# Side-chain substitutions in a minibinder against a thiamine pyrophosphate enzyme domain

A largely nonpolar protein surface offers few charges or side-chain hydrogen bonds to orient a partner, so a binder must cover it with groups of the right shape while keeping its own fold. The site studied here poses that problem. It lies on a bacterial thiamine pyrophosphate (TPP) enzyme N-terminal TPP-binding domain-containing protein, and the binder is a helical miniprotein of 77 residues. All structures and binding effects described are predicted by computation, not measured in a laboratory.

Target sequence: MRADTTLATSVGLYAELRRQGYDFFIGVPCSGLKPFLRDLEADAPHPFIPAPREDVALALAAGAAMGGRKPVVYLQSSGLGHLVNPITSLLQPYGMNVHLLISLRTEPFEHHQMGKVAVPLLELLRYDDYTLVRDPKCDA

Starting binder: SVDELVDALLENPDSVISREDAEFLVEFFREFLEKRGGDMSEEEIEDMFYKVAEFAGLGMTRDQIRELLRAIREELQ

Predicted complex (target, then binder):
């Protein structure tokens, strides 16, 4: 089911994405991506662009893809709901490629179904261009 | 000019996008038009730019998109 990295840590993730050619980064910051965001800020491949919501971030990333960039949108899994409309009405109809970097909270099984909802939602959307990052237990 | 169009759009109180974000979008649109858009018709390009701007919260009308496209093409000549 999960073809991409479901157990990835955020340490070294920015460098790996840059090695793969990703060169435009936008999203909604979250604590689960702190090491990634620290590395992004240190490298600063472009001016930092805060987005007010995940759908705005995705639209700007779609613009970047049009312009020949290879974009990443970073978000916490709870923000996936904001992406349903722009994925189905913008990215997919026009064939735009955007990589989603999604932070999943790791929690006791009884309280958290987020990991179970995020992947089935992406499958329902037929969206497979993403990386799942597990929030480290030490909150680094 | 393109700069004048961006300035006018950012004066629009319905816009939810920052100046920096709007400038990035315009630069991306320019880069796309430099590559000629492949096999897309003019109408398809307008539709795509309009949709990107709509989801980004830029608040542009389709006529404004056409003006922007024309302004960018004049710059590229």
């Amino acid at each position: 089911m999960r073809a991409d990295t479901t157990l990835a840590t955020s340490v070294g993730l920015y460098a790996e994405l840059r090695r793969q050619g990703y060169d435009f980064f936008i999203g909604v910051p979250c604590s689960g991506l702190k090491p990634f965001l620290r590395d992004l800020e240190a490298d600063a491949p472009h001016p930092f662009i805060p987005a007010p919501r995940e759908d705005v971030a995705l639209a700007l990333a779609a613009g970047a893809a049009m312009g020949g960039r290879k974009p990443v949108v970073y978000l916490q899994s709870s923000g996936l709901g904001h992406l349903v409309n722009p994925i189905t009405s913008l990215l997919q109809p026009y064939g735009m490629n955007v990589h989603l970097l999604i932070s999943l909270r790791t929690e006791p099984f009884e309280h958290h179904q987020m990991g179970k909802v995020a992947v089935p939602l992406l499958e329902l959307l037929r969206y497979d261009d993403y990386t799942l990052v597990r929030d480290p237990k030490c909150d680094a | 000019s393109v700069d004048e169009l961006v300035d006018a759009l950012l004066e629009n109180p319905d816009s939810v996008i920052s100046r920096e974000d709007a400038e990035f979008l315009v630069e991306f649109f320019r880069e796309f038009l430099e590559k000629r858009g492949g096999d897309m018709s003019e109408e398809e390009i307008e539709d795509m730019f309009y949709k990107v701007a709509e989801f980004a919260g830029l608040g542009m009308t389709r006529d404004q998109i056409r003006e922007l496209l024309r302004a960018i093409r004049e710059e590229l000549q």

Binder helix 2 initially lies along the target's helical stretch from L60 to M66 and reaches target F24, I49 and R69. Helix 3 covers target N85, P86, S89, L90, Y94 and M96, and also meets M66. Each trial modifies the reference, meaning the best design so far, and is compared with it. Substitutions always refer to the binder.

## 1. A53→I

A53→I ranks about level with the reference and is not retained. Neither side chain at this helix 3 position makes steady contact with the target. A new salt bridge elsewhere, from binder E27 to target R69, brings no evident gain.

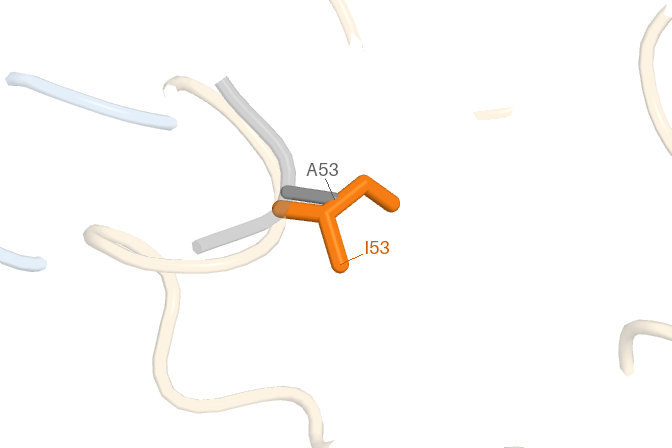
A53→I, with the old side chain gray and the new one orange; target residues, blue in these close-ups, are too distant to appear here. The close-ups each come from a single predicted structure, whose polar contacts are dashed; the text counts only contacts that most of the models share.

## 2. F24→N + E31→K + F55→R

This combination scores far below the reference and has no reliable predicted pose. It removes rings that covered target F24, P47 and I49 (from position 24) and N85, P86, S89 and L90 (from position 55). It also reverses the charge facing target R69. Both lost packing and repulsion are plausible causes.

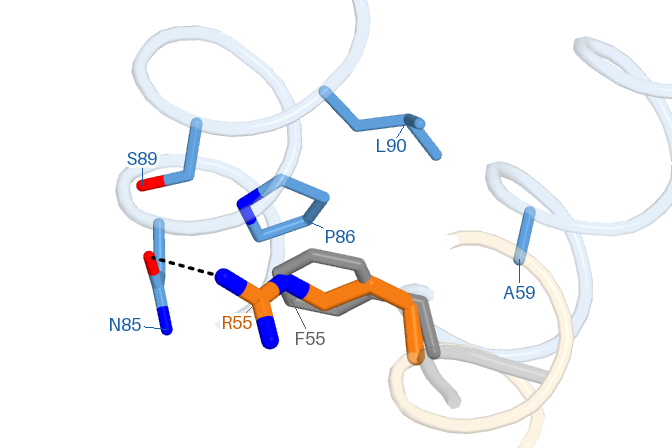
F55→R beside target A59, N85, P86, S89 and L90.

## 3. L25→N + E44→W + M48→W

By the model, this variant is far less likely to bind, and its placement is uncertain. Binder L25 packed against target L60, and M48 against target M66, Y94 and M96, while E44 had no steady partner. Asparagine may be too polar for the first site, or tryptophan too bulky for the second.

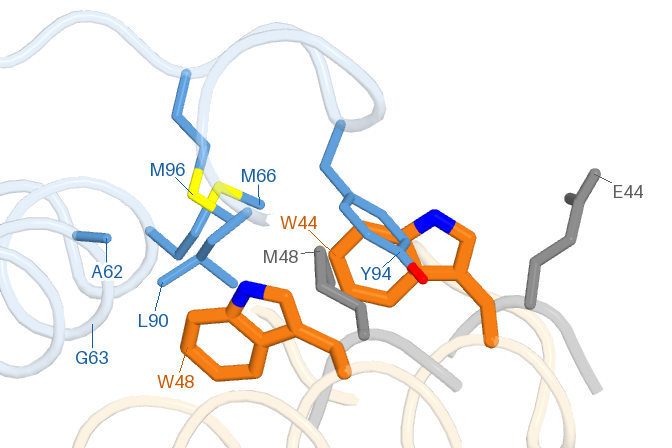
M48→W and E44→W with target M66, L90, Y94 and M96.

## 4. L25→I + K51→Q + V52→I

These substitutions are computed to be strongly unfavorable, leaving no dependable pose. The original residues touched target L60, Y94 and L90, respectively. Although the changes look mild, isoleucine branches near the backbone at position 25 and adds bulk at 52, either of which could disturb a close fit.

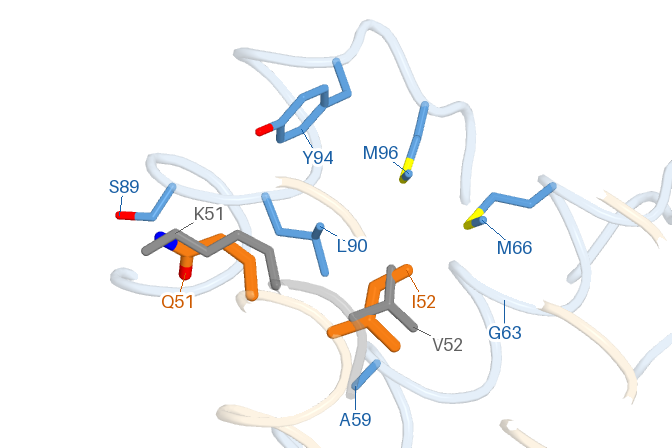
V52→I and K51→Q near target M66, S89, L90 and Y94.

## 5. I17→K + D21→S + M48→K

The variant scores on a par with the reference, which stays in place. Loop position 17 remains off the interface, and binder S21 still touches target L60. K48 keeps methionine's partners, target M66, Y94 and M96, probably through its long carbon chain. Elsewhere, the E27 salt bridge to target R69 appears, while binder F29 and V52 lose target M66 and L90, respectively.

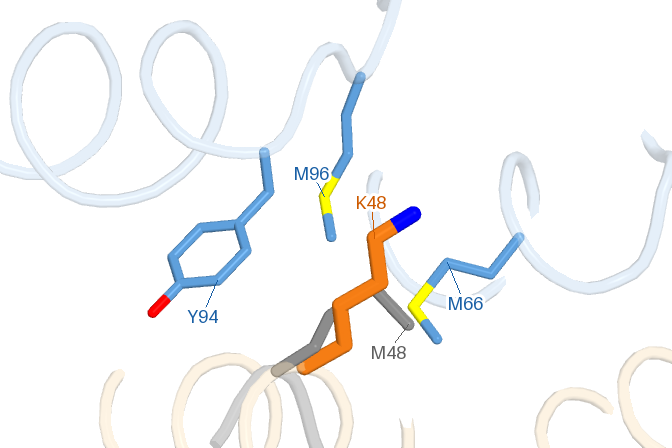
M48→K against target M66, Y94 and M96.

## 6. F28→L

F28→L alone ranks far worse than the reference. The helix 2 ring lay over target G63 and A64 and reached F24 and R69. Leucine keeps the first pair and touches target L60, but loses the second pair, and contacts shift along helix 3 too. Glycine and alanine leave a shallow surface that a flat ring probably fills better than a branched chain.

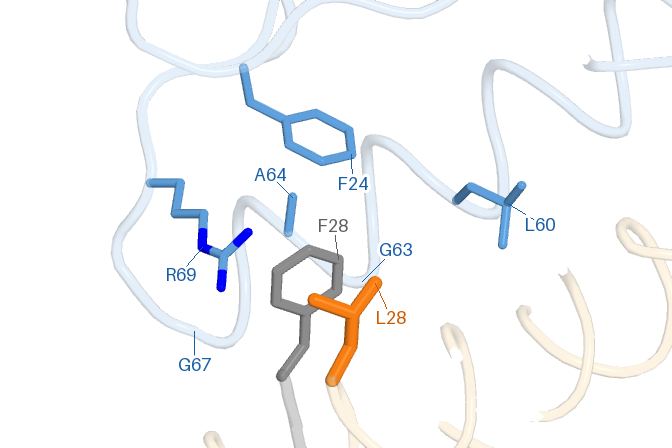
F28→L among target F24, L60, G63, A64 and R69.

## 7. F49→V

F49→V scores above the reference and replaces it. The helix 3 phenylalanine packed against target M66, whereas valine only grazes it, so added contact cannot explain the gain. Binder F29, F32 and M48 already surround that methionine, and a smaller neighbor may relieve crowding.

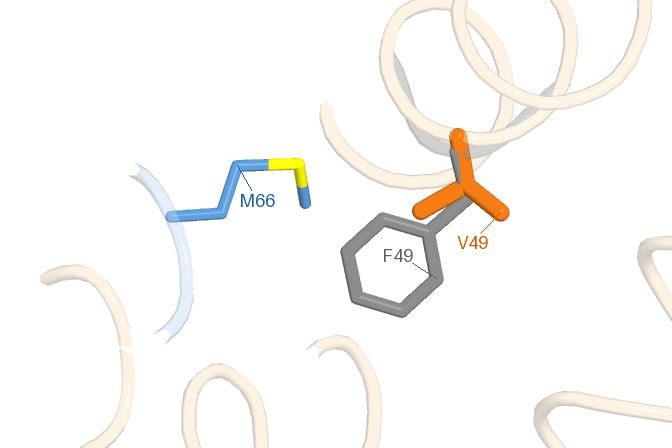
F49→V next to target M66.

## 8. E44→Q

E44→Q is computed to be roughly neutral and is not carried forward. The helix 3 glutamate only brushed target Y94, and glutamine has no steady partner. Charge at this peripheral position seems to matter little.

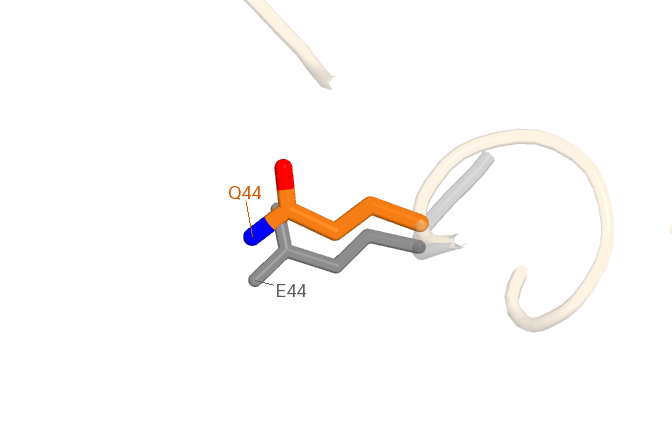
E44→Q, with no target residue near enough to be drawn.

## 9. F24→S + F28→Q + M48→I

This set is much less likely to bind, by the model. Binder S24 gives up target P47 and I49, and I48 loses target M96. Q28 hydrogen-bonds to the backbone of target L60 and A64 but no longer reaches target F24 or R69, and binder E31 loses its salt bridge. The new hydrogen bonds apparently cannot offset the combined losses.

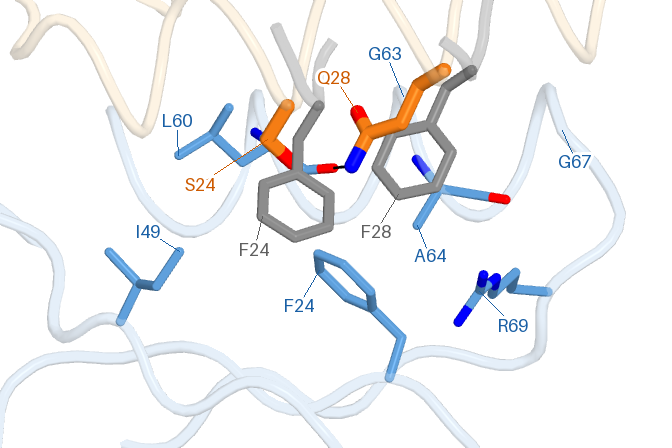
F28→Q and F24→S with target F24, I49, L60, G63, A64 and R69.

## 10. A56→G

A56→G ranks worse than the reference. Both residues make only marginal contact with target V56 and A59, so the contacts do not account for the decline. Glycine's flexibility may destabilize helix 3 right beside binder F55.

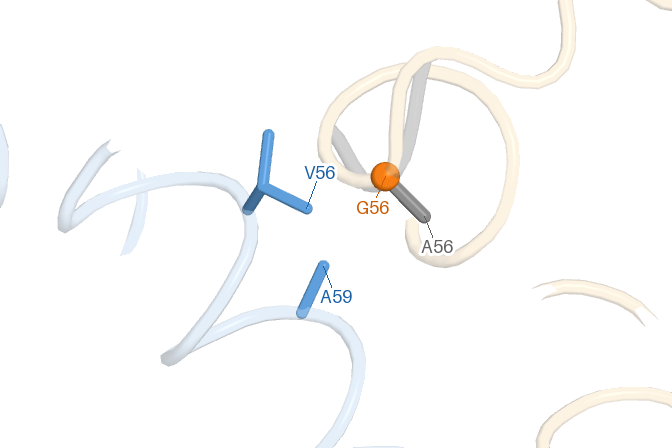
A56→G opposite target V56 and A59.

## 11. F24→T

F24→T is computed to be favorable and becomes the new reference. The helix 2 ring packed against target P47 and I49, while threonine just skims I49. That packing is evidently dispensable. A smaller, more polar group may suit this edge of the interface, though the contacts do not show why.

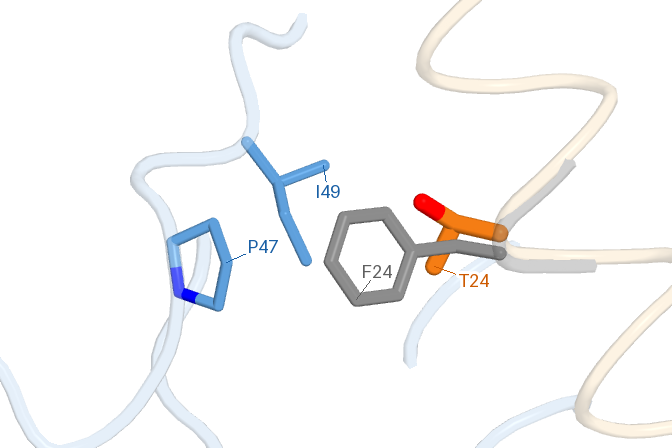
F24→T beside target P47 and I49.

## 12. T24→M + D47→H + V52→A

The combination ranks far worse, and the model cannot place it with confidence. Binder T24 and D47 only grazed target I49 and Y94, respectively, whereas V52 packed against target L90. Alanine might leave a cavity there, but the three effects cannot be separated.

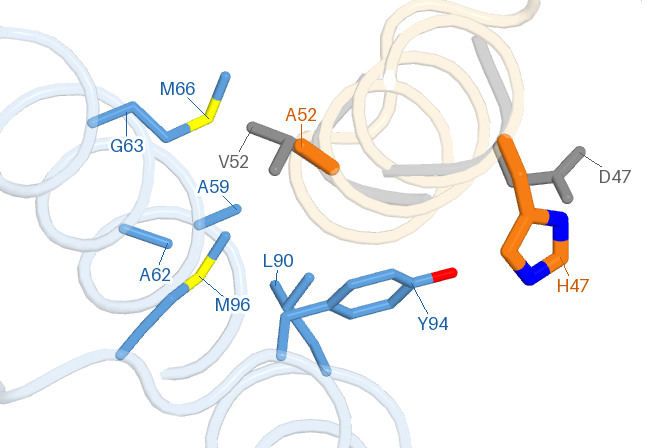
V52→A and D47→H, laid onto the earlier design's pose, near target M66, L90 and Y94.

## 13. M40→F + V52→T + I65→V

Together these make the design more likely to bind, by the model, and all three enter the reference. Loop position 40 and helix 4 position 65 have no steady target contact before or after. Threonine, similar in shape to valine, shifts position 52 from target L90 to M66, and binder D47 now packs against target Y94. The gain could arise at the interface or within the binder's fold.

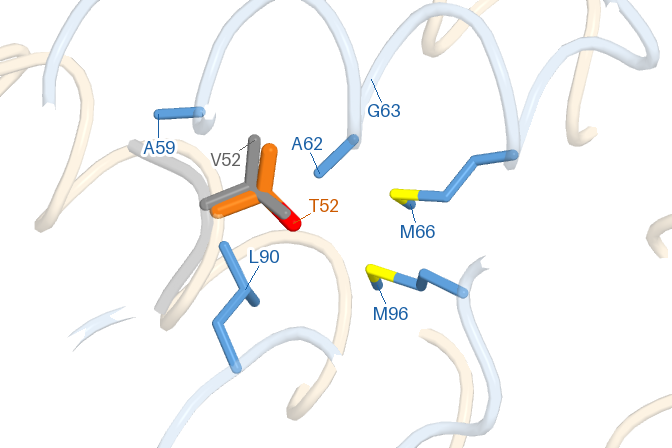
V52→T among target A59, A62, M66 and L90.

## 14. E20→M + F28→Q + T52→I

This variant scores well below the reference. Position 20 stays clear of the target, while binder I52 extends its packing from target M66 to A59, A62 and L90. Q28 hydrogen-bonds to the target L60 backbone but again loses target F24 and R69, and binder F29 leaves M66. Given trial 6, the missing ring is the likeliest cause.

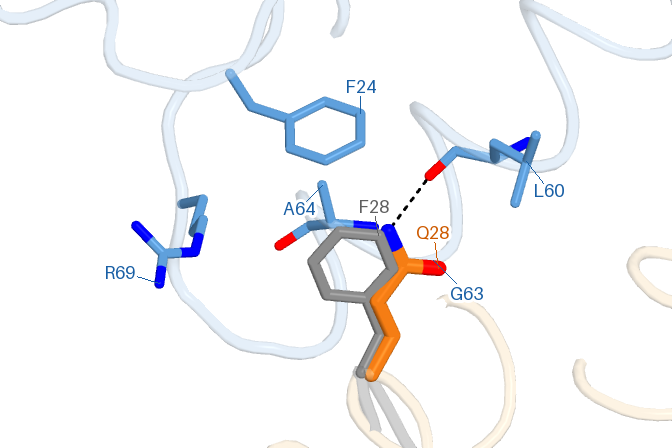
F28→Q with target F24, L60, G63, A64 and R69.

## 15. F28→M + E31→R + M48→I

The computed effect of this set is strongly unfavorable. Binder M28 keeps target F24, G63 and A64 but not R69, and I48 keeps its predecessor's partners. R31 hydrogen-bonds to the target G67 backbone, yet puts a positive charge near target R69 where a salt bridge had been. Repulsion may compound the loss of the ring.

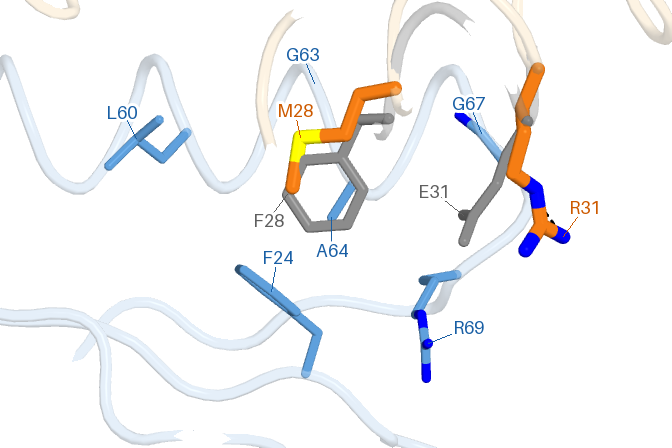
F28→M and E31→R near target F24, G63, A64, G67 and R69.

## 16. E31→D + R36→E + A56→R

These substitutions rank far worse, with no trustworthy pose. Aspartate shortens the acid that paired with target R69, and glutamate reverses a helix 2 charge at the fringe of target A65 and M66. Arginine at 56 may be too large for the space facing target V56 and A59, but no single cause is isolated.

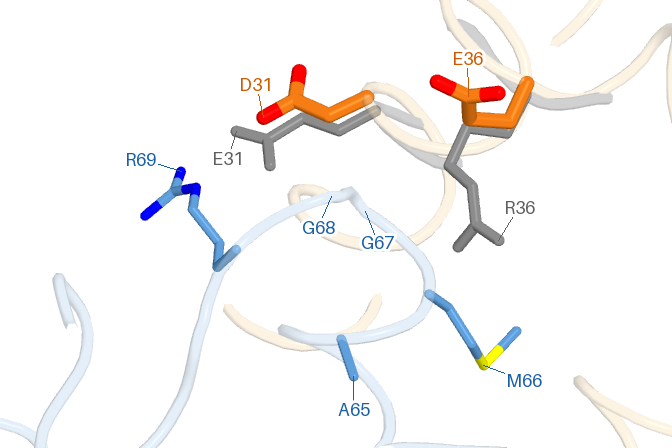
R36→E and E31→D, laid onto the earlier design's pose, with target A65, M66, G67 and R69.

## 17. F28→L + R36→Y + F55→L

The variant scores below the reference. Here binder L28 keeps all the ring's partners, and Y36 packs against target G67 and G68. L55 retains target P86 but trades N85, S89 and L90 for D55, L58 and A59. With two rings replaced at once, the decline may reflect a poorer fit at either site, even though both remain in contact.

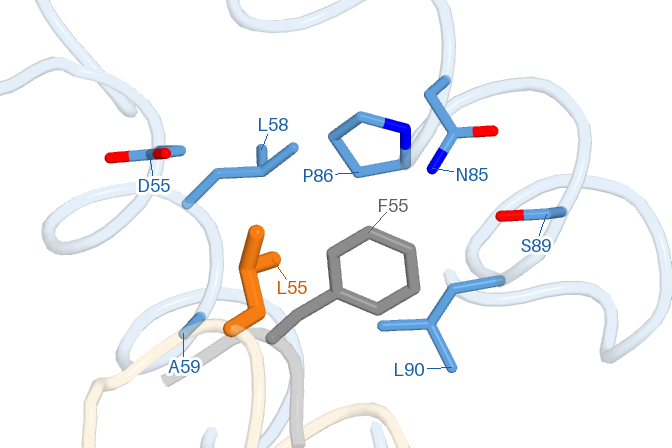
F55→L among target D55, L58, A59, N85, P86, S89 and L90.

## 18. E31→Q

E31→Q leaves the ranking essentially unchanged, and the reference keeps glutamate. Glutamine still packs against target G67 but forms no salt bridge with R69. That charge pair therefore seems to add little, perhaps because water competes for it.

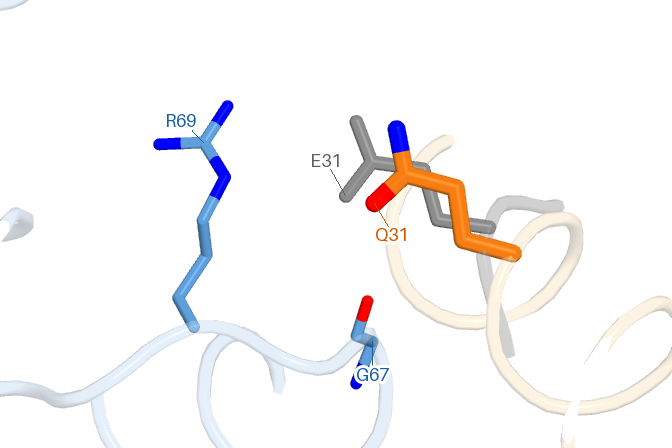
E31→Q beside target G67 and R69.

## 19. L25→W + E31→S + A56→V

By the model, this combination is far less likely to bind. Binder W25 still packs against target L60, S31 hydrogen-bonds to the target G67 backbone in place of the salt bridge, and V56 packs against target A59 and L60. The contacts reveal no clear fault, though added bulk on both sides of L60 could hold the helices away from the surface.

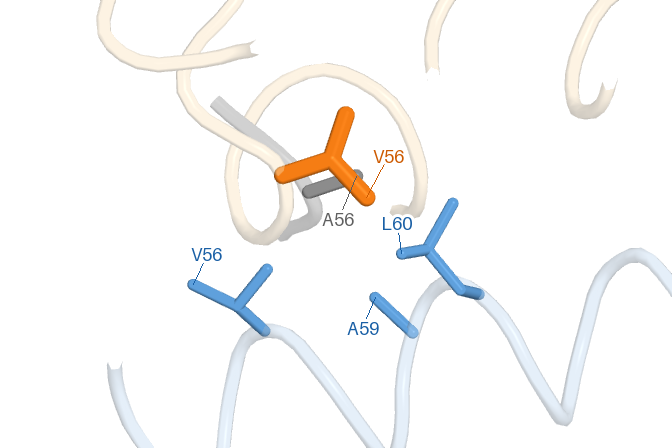
A56→V against target V56, A59 and L60.

## Final design and site preferences

The best design comes from trial 13 and carries F24→T + M40→F + F49→V + V52→T + I65→V. It ranks far better than the starting binder, and its interface is predicted with confidence.

Final binder: SVDELVDALLENPDSVISREDAETLVEFFREFLEKRGGDFSEEEIEDMVYKTAEFAGLGMTRDQVRELLRAIREELQ

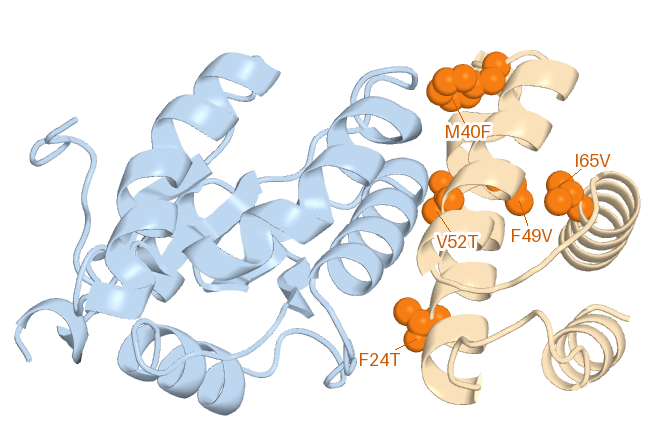
The final complex, with the target pale blue, the binder pale orange and side chains that differ from the start as orange spheres.

The predictions favor a closely fitted, mostly nonpolar face on binder helices 2 and 3. The clearest preference is phenylalanine at 28, over target G63 and A64 and reaching F24 and R69. Every variant lacking it ranks worse. Binder F55 on target N85, P86, S89 and L90, and L25 on target L60, also appear worth keeping, although both were changed only in combinations.

Target M66 is enclosed by binder F29, F32, M48 and T52. The rings at 29 and 32 are untested. Position 48 seems to suit a long, flexible chain that also reaches target Y94 and M96, and position 52 a compact branched one. At the margins, binder D21 touches target L60, D47 touches target Y94, and either glutamate or glutamine serves at 31.

More contact is not consistently favored: threonine at 24 and valine at 49 each score above phenylalanine while touching less. The predictions argue against glycine at 56 and, less directly, against extra bulk around target L60, positive charge facing target R69, and trading the ring at 28 for hydrogen bonds.